Q: The target is a Uma2 family endonuclease from Acidobacteriota: MATATPLPISVSEYLHTSYRPDCDYVDGIIEERNLGELDHAAMQGALMQWFSQHAREWGIHVYPEIRVQVSSTRFRIADICLVSRQAPREQIIQTPPVAVIEILSPEDRRPRYAQRLDDYRHMGVKHIWVIDPATRKGFDCSSRDWIETSHFVVSGSPVHLDLAALFAAIDEDHAR

The starting nanobody is: EVQLVESGGGLVQAGGSLRLSCVASGITISTDTMAWYRQPPGNERDWVATITSKSTNYADSVKGRFTVSRDNAKNTLYLQMNSLEPEDTATYYCWDNDAQIWGQGTLVTVSS

A model of the two together, with the target as the first chain:
């Protein structure tokens, strides 16, 4: 850390401060996130539409851009969280969601992105899915390995996502 | 039938200690993500602590005073509460995140 080493910000200060755009908090340090471009936004919208139309039937809520407390001193802003309807209602997610879905941007190929996925794993999230709009590939990142897949499922649940169908819906919408 | 049953609540003086238990039946909790929540009188249910197969995490307000643990042989989750303060007064609930079930709660009252 260079000359203007920022003073650590307490969890309390972070939680009572409004950031634009919303920021991650990592052990006293505010980490800015890049704003999504069209491809990121389109994917996020398509995911929201897909899960929302099934949410009641599948017993989940779907939340975009939600703050997740991954440890006592770490908070991540998740692109999409799937949360059981049986789970506690929380303004900040503190018990592991059913799934976390992250949508890559060009900058997300940096080392700090790996730490974000580890935080979800250590918190206890069992389904961590990563979608790259640039390559149209999806990855199951629930383990440390990035396992390429076009079909995502939540074990023991009707919750699923077909990546090809998702991109087809985006493509049709944009062709009009 | 799958259920979680909390016990160990009661009246305690400020500065005292209690250990809460959450006994599971109908499931094995040894690797589940489990959590304690508490509901102060007239308030919403607040997160207290989480235990996973790999880690434990605590709300700021209880860190250093409370410890979550489990005993796999007894299929029981524990919350050791030390240095209790009147603000810790609440009904404490056990939550099994894998099974998606709540316990019935146990009342803790901390007198000043």
């Amino acid at each position: 850390m260079a000359t203007a080493t920022p003073l650590p910000i307490s969890v309390s200060e972070y939680l009572h401060t409004s950031y634009r755009p919303d920021c991650d908090y990592v052990d006293g340090i505010i980490e800015e996130r890049n704003l999504g471009e069209l491809d990121h936004a389109a994917m996020q919208g398509a995911l929201m539409q897909w899960f929302s139309q099934h949410a009641r039937e599948w017993g989940i809520h779907v939340y975009p851009e939600i703050r997740v407390q991954v440890s006592s001193t770490r908070f991540r802003i998740a692109d999409i969280c799937l949360v059981s309807r049986q789970a506690p209602r929380e303004q900040i997610i503190q018990t592991p969601p059913v799934a976390v879905i992250e949508i890559l941007s060009p900058e997300d190929r940096r080392p700090r992105y790996a730490q974000r996925l580890d935080d979800y794993r250590h918190m206890g999230v069992k389904h961590i899915w990563v979608i790259d709009p640039a390559t149209r590939k999806g990855f199951d990142c629930s383990s440390r390995d990035w396992i390429e897949t076009s079909h995502f499922v939540v074990s023991g649940s009707p919750v699923h996502l077909d990546l090809a169908a998702l991109f087809a819906a985006i493509d049709e919408d944009h062709a009009r | 039938e799958v259920q979680l049953v909390e016990s160990g609540g009661g009246l305690v003086q400020a500065g005292g200690s209690l250990r809460l238990s959450c006994v599971a039946s109908g499931i094995t909790i040894s690797t589940d993500t489990m959590a304690w929540y508490r509901q102060p009188p007239g308030n919403e249910r607040d997160w207290v602590a989480t235990i996973t197969s790999k880690s434990t995490n605590y709300a700021d307000s209880v860190k250093g005073r409370f410890t979550v643990s489990r005993d796999n042989a007894k299929n029981t989750l524990y919350l050791q509460m030390n240095s209790l303060e009147p603000e810790d007064t609440a009904t404490y609930y056990c939550w099994d995140n894998d099974a998606q079930i709540w316990g019935q709660g146990t009342l803790v009252t901390v007198s000043s």

A: All structures and binding effects here are computed predictions, not measurements.

Q: With residues numbered sequentially along each chain, is the binder's N97->H mutant an upgrade or a downgrade?

A: A predicted downgrade. N97, in CDR3, rests against target P96 and hydrogen-bonds to its backbone. The mutant has no reliable pose, perhaps because the bulkier histidine ring cannot reproduce that bond.

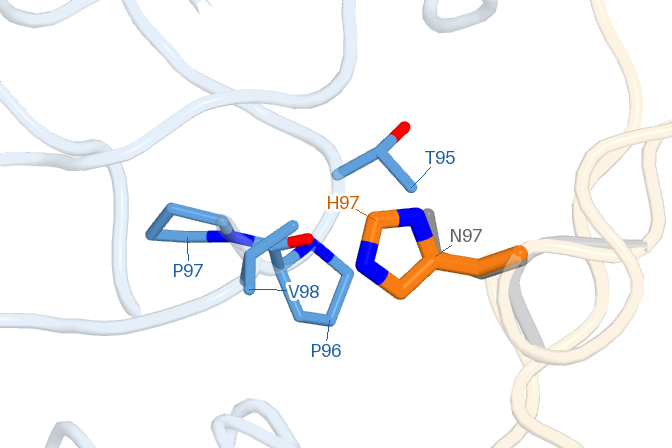
N97->H overlaid on the baseline pose, with the old side chain gray, the new one orange, and target T95, P96, P97 and V98 blue. These views use one predicted model apiece and draw its polar contacts as dashes; the text follows the consensus of the predictions, so the two can differ.

Q: Does the T33->I + T50->L + T52->S mutant retain less affinity than the baseline?

A: Yes, it is predicted to retain less. T33 in CDR1 lies against target P96. In CDR2, T50 grazes target Q94, and T52 grazes target H122, M123 and G124. The mutant cannot be placed with confidence, and no single replacement can be blamed.

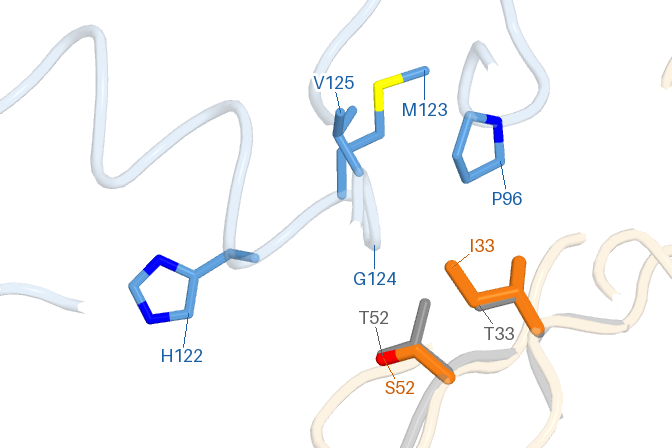
T33->I and T52->S overlaid on the baseline pose, near target P96, H122, M123 and G124.

Q: Imagine the baseline with only T52->E + Y58->M + Q100->W. How does its affinity compare?

A: Its expected affinity is lower. Q100 in CDR3 touches and hydrogen-bonds to target S84, while Y58 in CDR2 has no lasting contact. Tryptophan may crowd that serine, or binder E52 may put a charge near target backbone carbonyls, but without a dependable pose these are guesses.

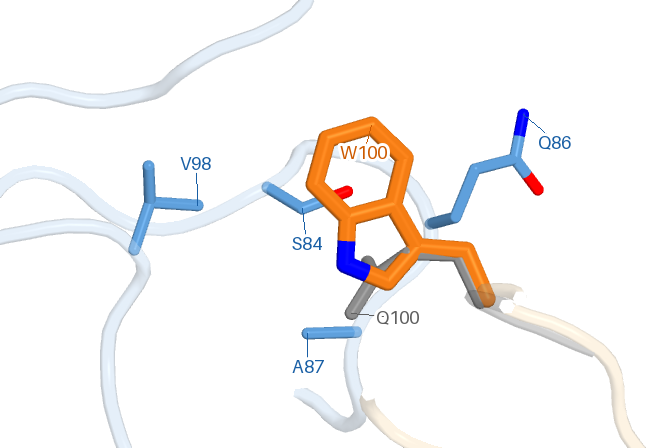
Q100->W overlaid on the baseline pose, near target S84, Q86, A87 and V98.

Q: Rate W95->F: helps, hurts, or neutral?

A: It hurts predicted binding. W95 in CDR3 lies against the target loop at Q86, A87 and P88. Phenylalanine is still aromatic, yet no convincing pose emerges, which suggests that this loop suits tryptophan's broader surface.

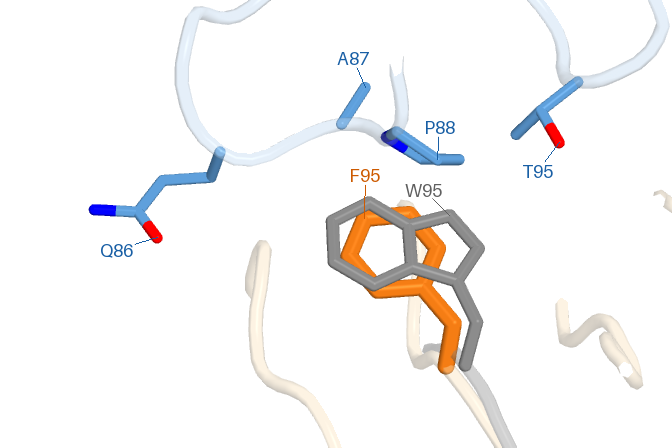
W95->F beside target Q86, A87, P88 and T95.

Q: Does T52->A compromise recognition of the target?

A: No, modelled recognition is about the same. The binder's threonine only brushes target H122, M123 and G124, and alanine still brushes H122, so the hydroxyl seems to contribute little. The starting design remains the baseline.

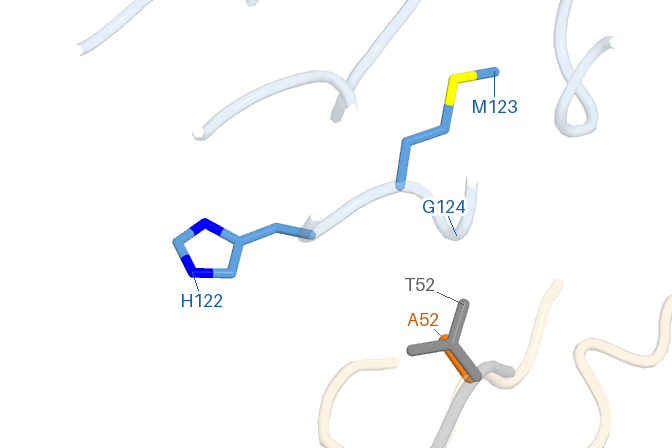
T52->A beside target H122, M123 and G124.

Q: Is A35->S an upgrade or a downgrade for binding?

A: A computed downgrade. A35 in CDR1 makes only glancing contact with target T95, and the mutant's placement is uncertain. A hydroxyl may be unwelcome here, but so faint a contact does not explain the loss.

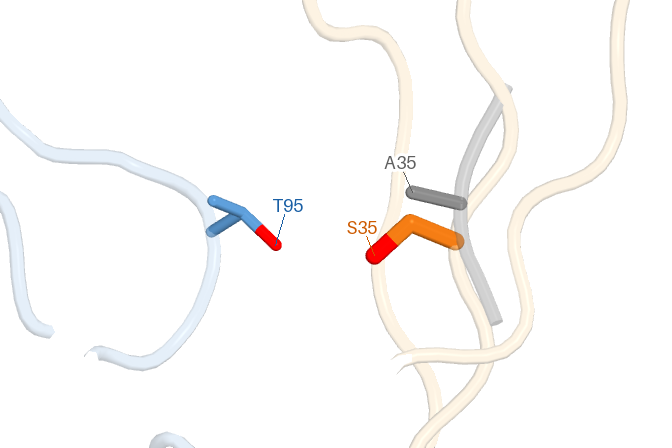
A35->S beside target T95.

Q: Does T52->S + Q100->R retain less affinity than the baseline?

A: Yes, its predicted affinity falls. No trustworthy pose shows whether the bond from binder position 100 to target S84 survives. Since binder position 52 tolerates alanine, the long, positive arginine is the likelier cause, though it is not tested alone.

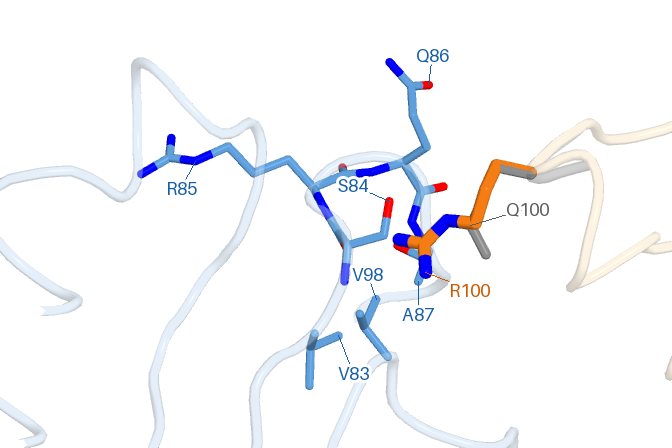
Q100->R overlaid on the baseline pose, near target S84, R85, Q86 and V98.

Q: Suppose the binder differs only by T33->N + T50->I. How does its affinity compare?

A: Predicted affinity is higher, and this becomes the baseline. Binder N33 keeps the contact with target P96 and also reaches G124, hydrogen-bonding to its backbone. Binder I50 settles against target T95 and P96, and binder S55 gains packing against target H122. A longer polar reach and more nonpolar surface may both help, but their shares cannot be separated.

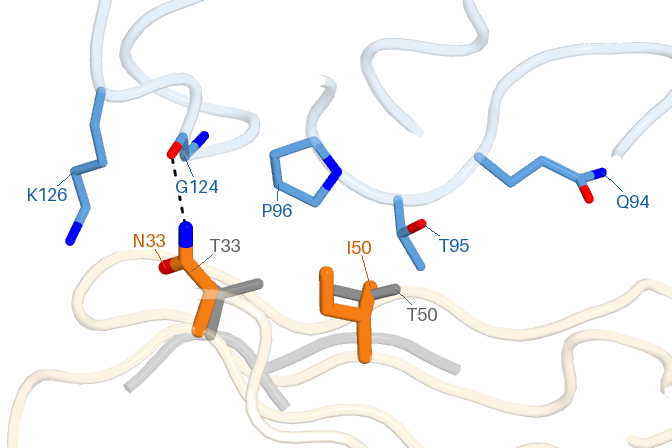
T33->N + T50->I beside target Q94, T95, P96 and G124.

Q: How does Q100->E rate: helpful, harmful, or neutral?

A: It helps predicted binding greatly and is carried forward. In the baseline, binder Q100 hydrogen-bonds to target S84; glutamate keeps that bond and also packs against the serine. A carboxylate may be the stronger acceptor for a hydroxyl, although the small change in contacts hardly explains so large a gain.

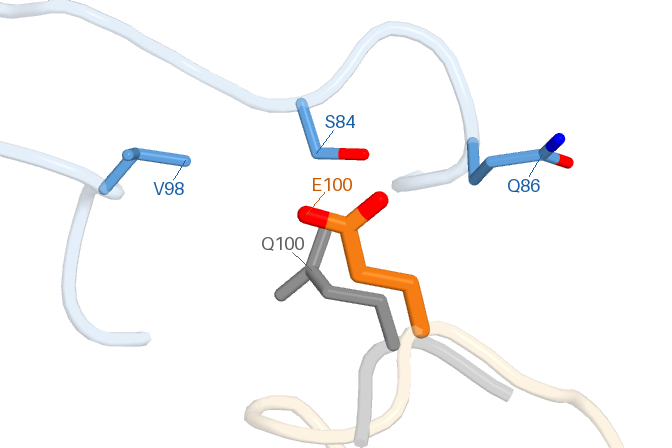
Q100->E beside target S84, Q86 and V98.

Q: Does N33->T + T56->I + E100->Q compromise recognition?

A: Yes, severely, according to the prediction. Binder T33 loses target G124, binder Q100 keeps only the hydrogen bond to target S84, and CDR2 position 56 has no steady contact either way. Target K126 also loses a bond to the backbone of binder T31 and packing with binder D98. New contacts, including a bond from binder T52 to the backbone of target H122, do not compensate. Undoing the glutamate probably accounts for part of the drop.

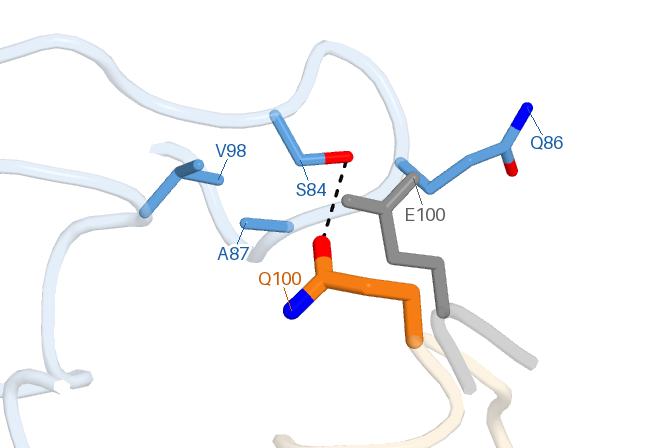
E100->Q beside target S84, Q86, A87 and V98.

Q: Is N33->K + N97->T + D98->S an upgrade or a downgrade?

A: A large predicted downgrade. Binder N33 and N97 bond to the target backbone at G124 and P96 respectively, and D98 in CDR3 forms a salt bridge with target K126. Serine cannot supply that charge, and a new lysine might repel K126. With no reliable pose, the cause stays unresolved.

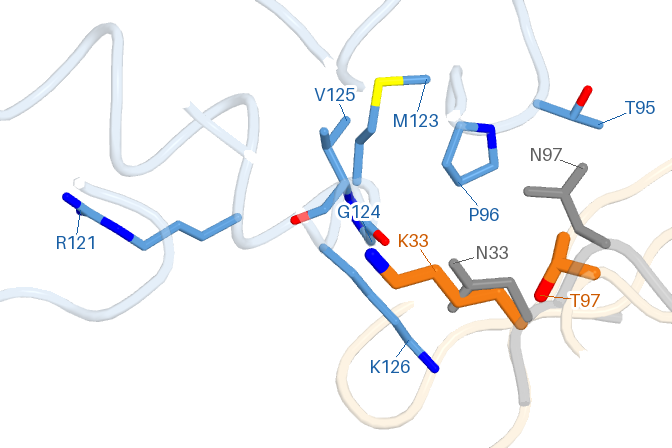
N33->K and N97->T overlaid on the baseline pose, near target T95, P96, G124 and K126.

Q: Does W95->L + E100->Q retain less affinity than the baseline?

A: Yes, far less is expected. The binder gives up both the broad ring against target Q86 and A87 and the carboxylate at target S84, and it finds no convincing pose. Both losses plausibly matter, given the single replacements at these positions.

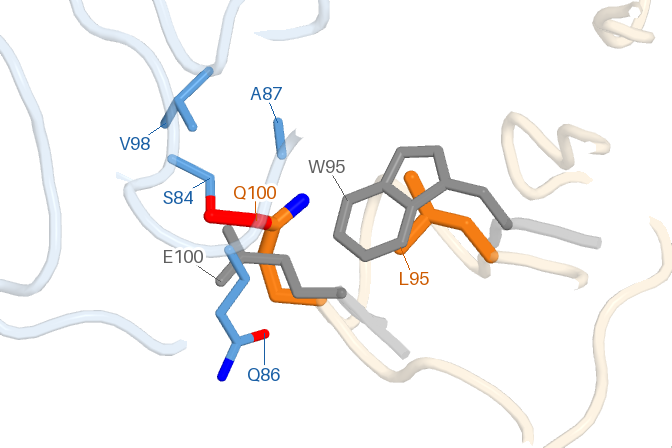
W95->L + E100->Q beside target S84, Q86, A87 and V98.

Q: Imagine changing only D32->T. How does affinity compare?

A: Computed affinity is much lower. D32 in CDR1 only grazes target K126, and threonine has no stable contact. However, K126 also loses its bond to the backbone of binder T31 and its packing with binder D98. The damage may therefore be indirect, with the branched threonine altering how CDR1 sits.

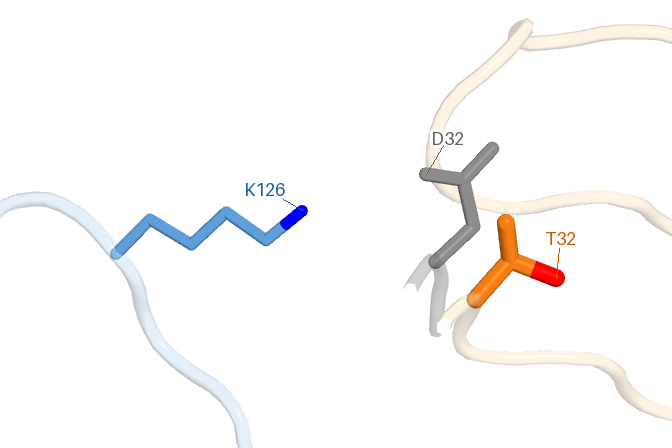
D32->T beside target K126.

Q: Rate D32->Q + T52->N + N57->R: helps, hurts, or neutral?

A: It helps modelled binding and becomes the baseline. In CDR2, N57 only skims target Q69, S71 and S72, whereas the longer arginine lies against them and hydrogen-bonds to target Q69 and to both the side chain and backbone of Q94. Binder N52 bonds to the backbone of target H122 and M123. Binder Q32 still grazes target K126, so a negative charge at 32 seems dispensable in this combination.

Nearby, binder I50 shifts from target P96 to Q94, binder N97 takes over from Y37 in bonding to target T95, and binder T31 loses its bond to target K126.

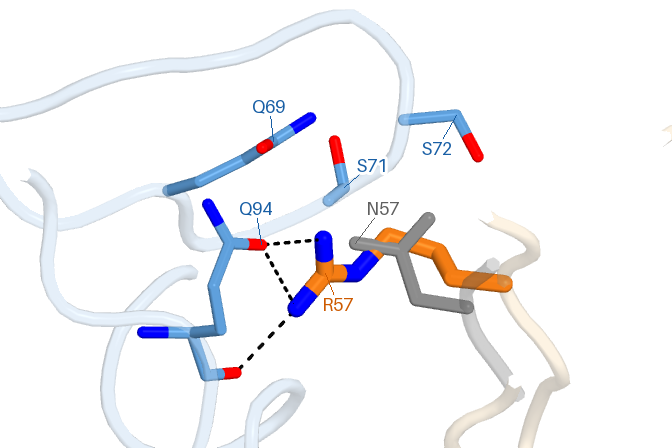
N57->R beside target Q69, S71, S72 and Q94.

Q: Does R57->N compromise recognition?

A: Yes, predicted recognition weakens, so arginine stays. Binder N57 touches target S72 and bonds to its backbone, but the bonds to target Q69 and Q94 vanish, as does the one from binder N97 to target T95. This reversal isolates a benefit of arginine, probably from its reach and multiple hydrogen-bond donors.

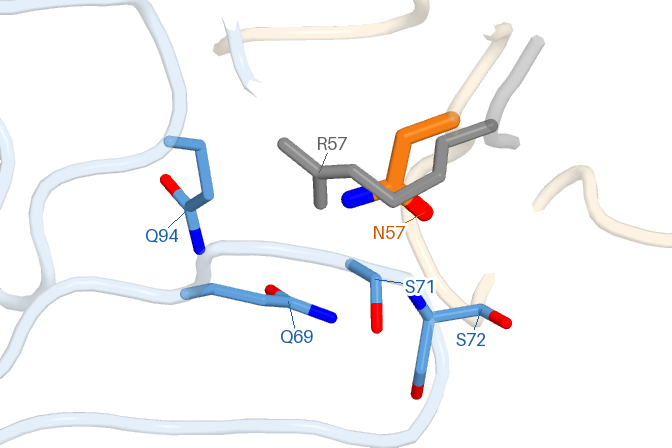
R57->N beside target Q69, S71, S72 and Q94.

Q: Which design is best overall?

A: The one carrying D32->Q + T33->N + T50->I + T52->N + N57->R + Q100->E. It is predicted to bind far better than the start, with moderate confidence in its modelled interface.

Its sequence is: EVQLVESGGGLVQAGGSLRLSCVASGITISTQNMAWYRQPPGNERDWVAIINSKSTRYADSVKGRFTVSRDNAKNTLYLQMNSLEPEDTATYYCWDNDAEIWGQGTLVTVSS

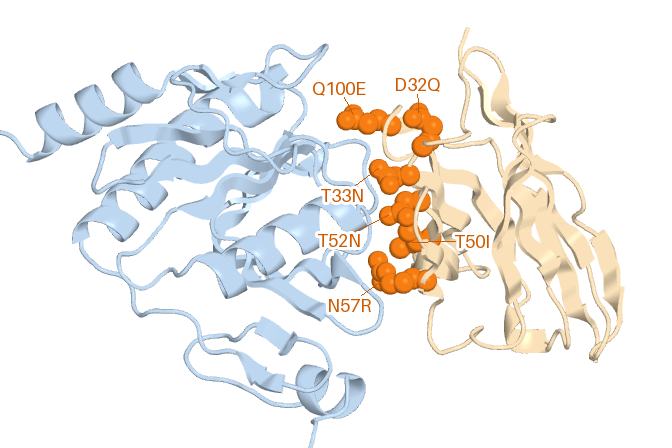
The final complex, with the target pale blue, the binder pale orange, and side chains that differ from the start as orange spheres.

Q: What does this target want from a binder?

A: The predictions most clearly favor binder glutamate at 100 for target S84, arginine at 57 for target Q69 and Q94, tryptophan at 95 for the target's Q86 to P88 loop, and asparagine at 97 for target T95 and P96.

With evidence only from combined replacements, they also favor binder asparagines at 33 and 52, which bond to the target backbone from H122 to G124, and a nonpolar isoleucine at binder position 50. Binder D98 pairs with target K126, while the framework aromatics Y37, W47 and W102, never varied here, cover target P88, E90 and Q94.

In the binder, the predictions argue against smaller side chains at 95, histidine at 97, serine at 35 and threonine at 32, and, less certainly, against bulky or positive residues at 100.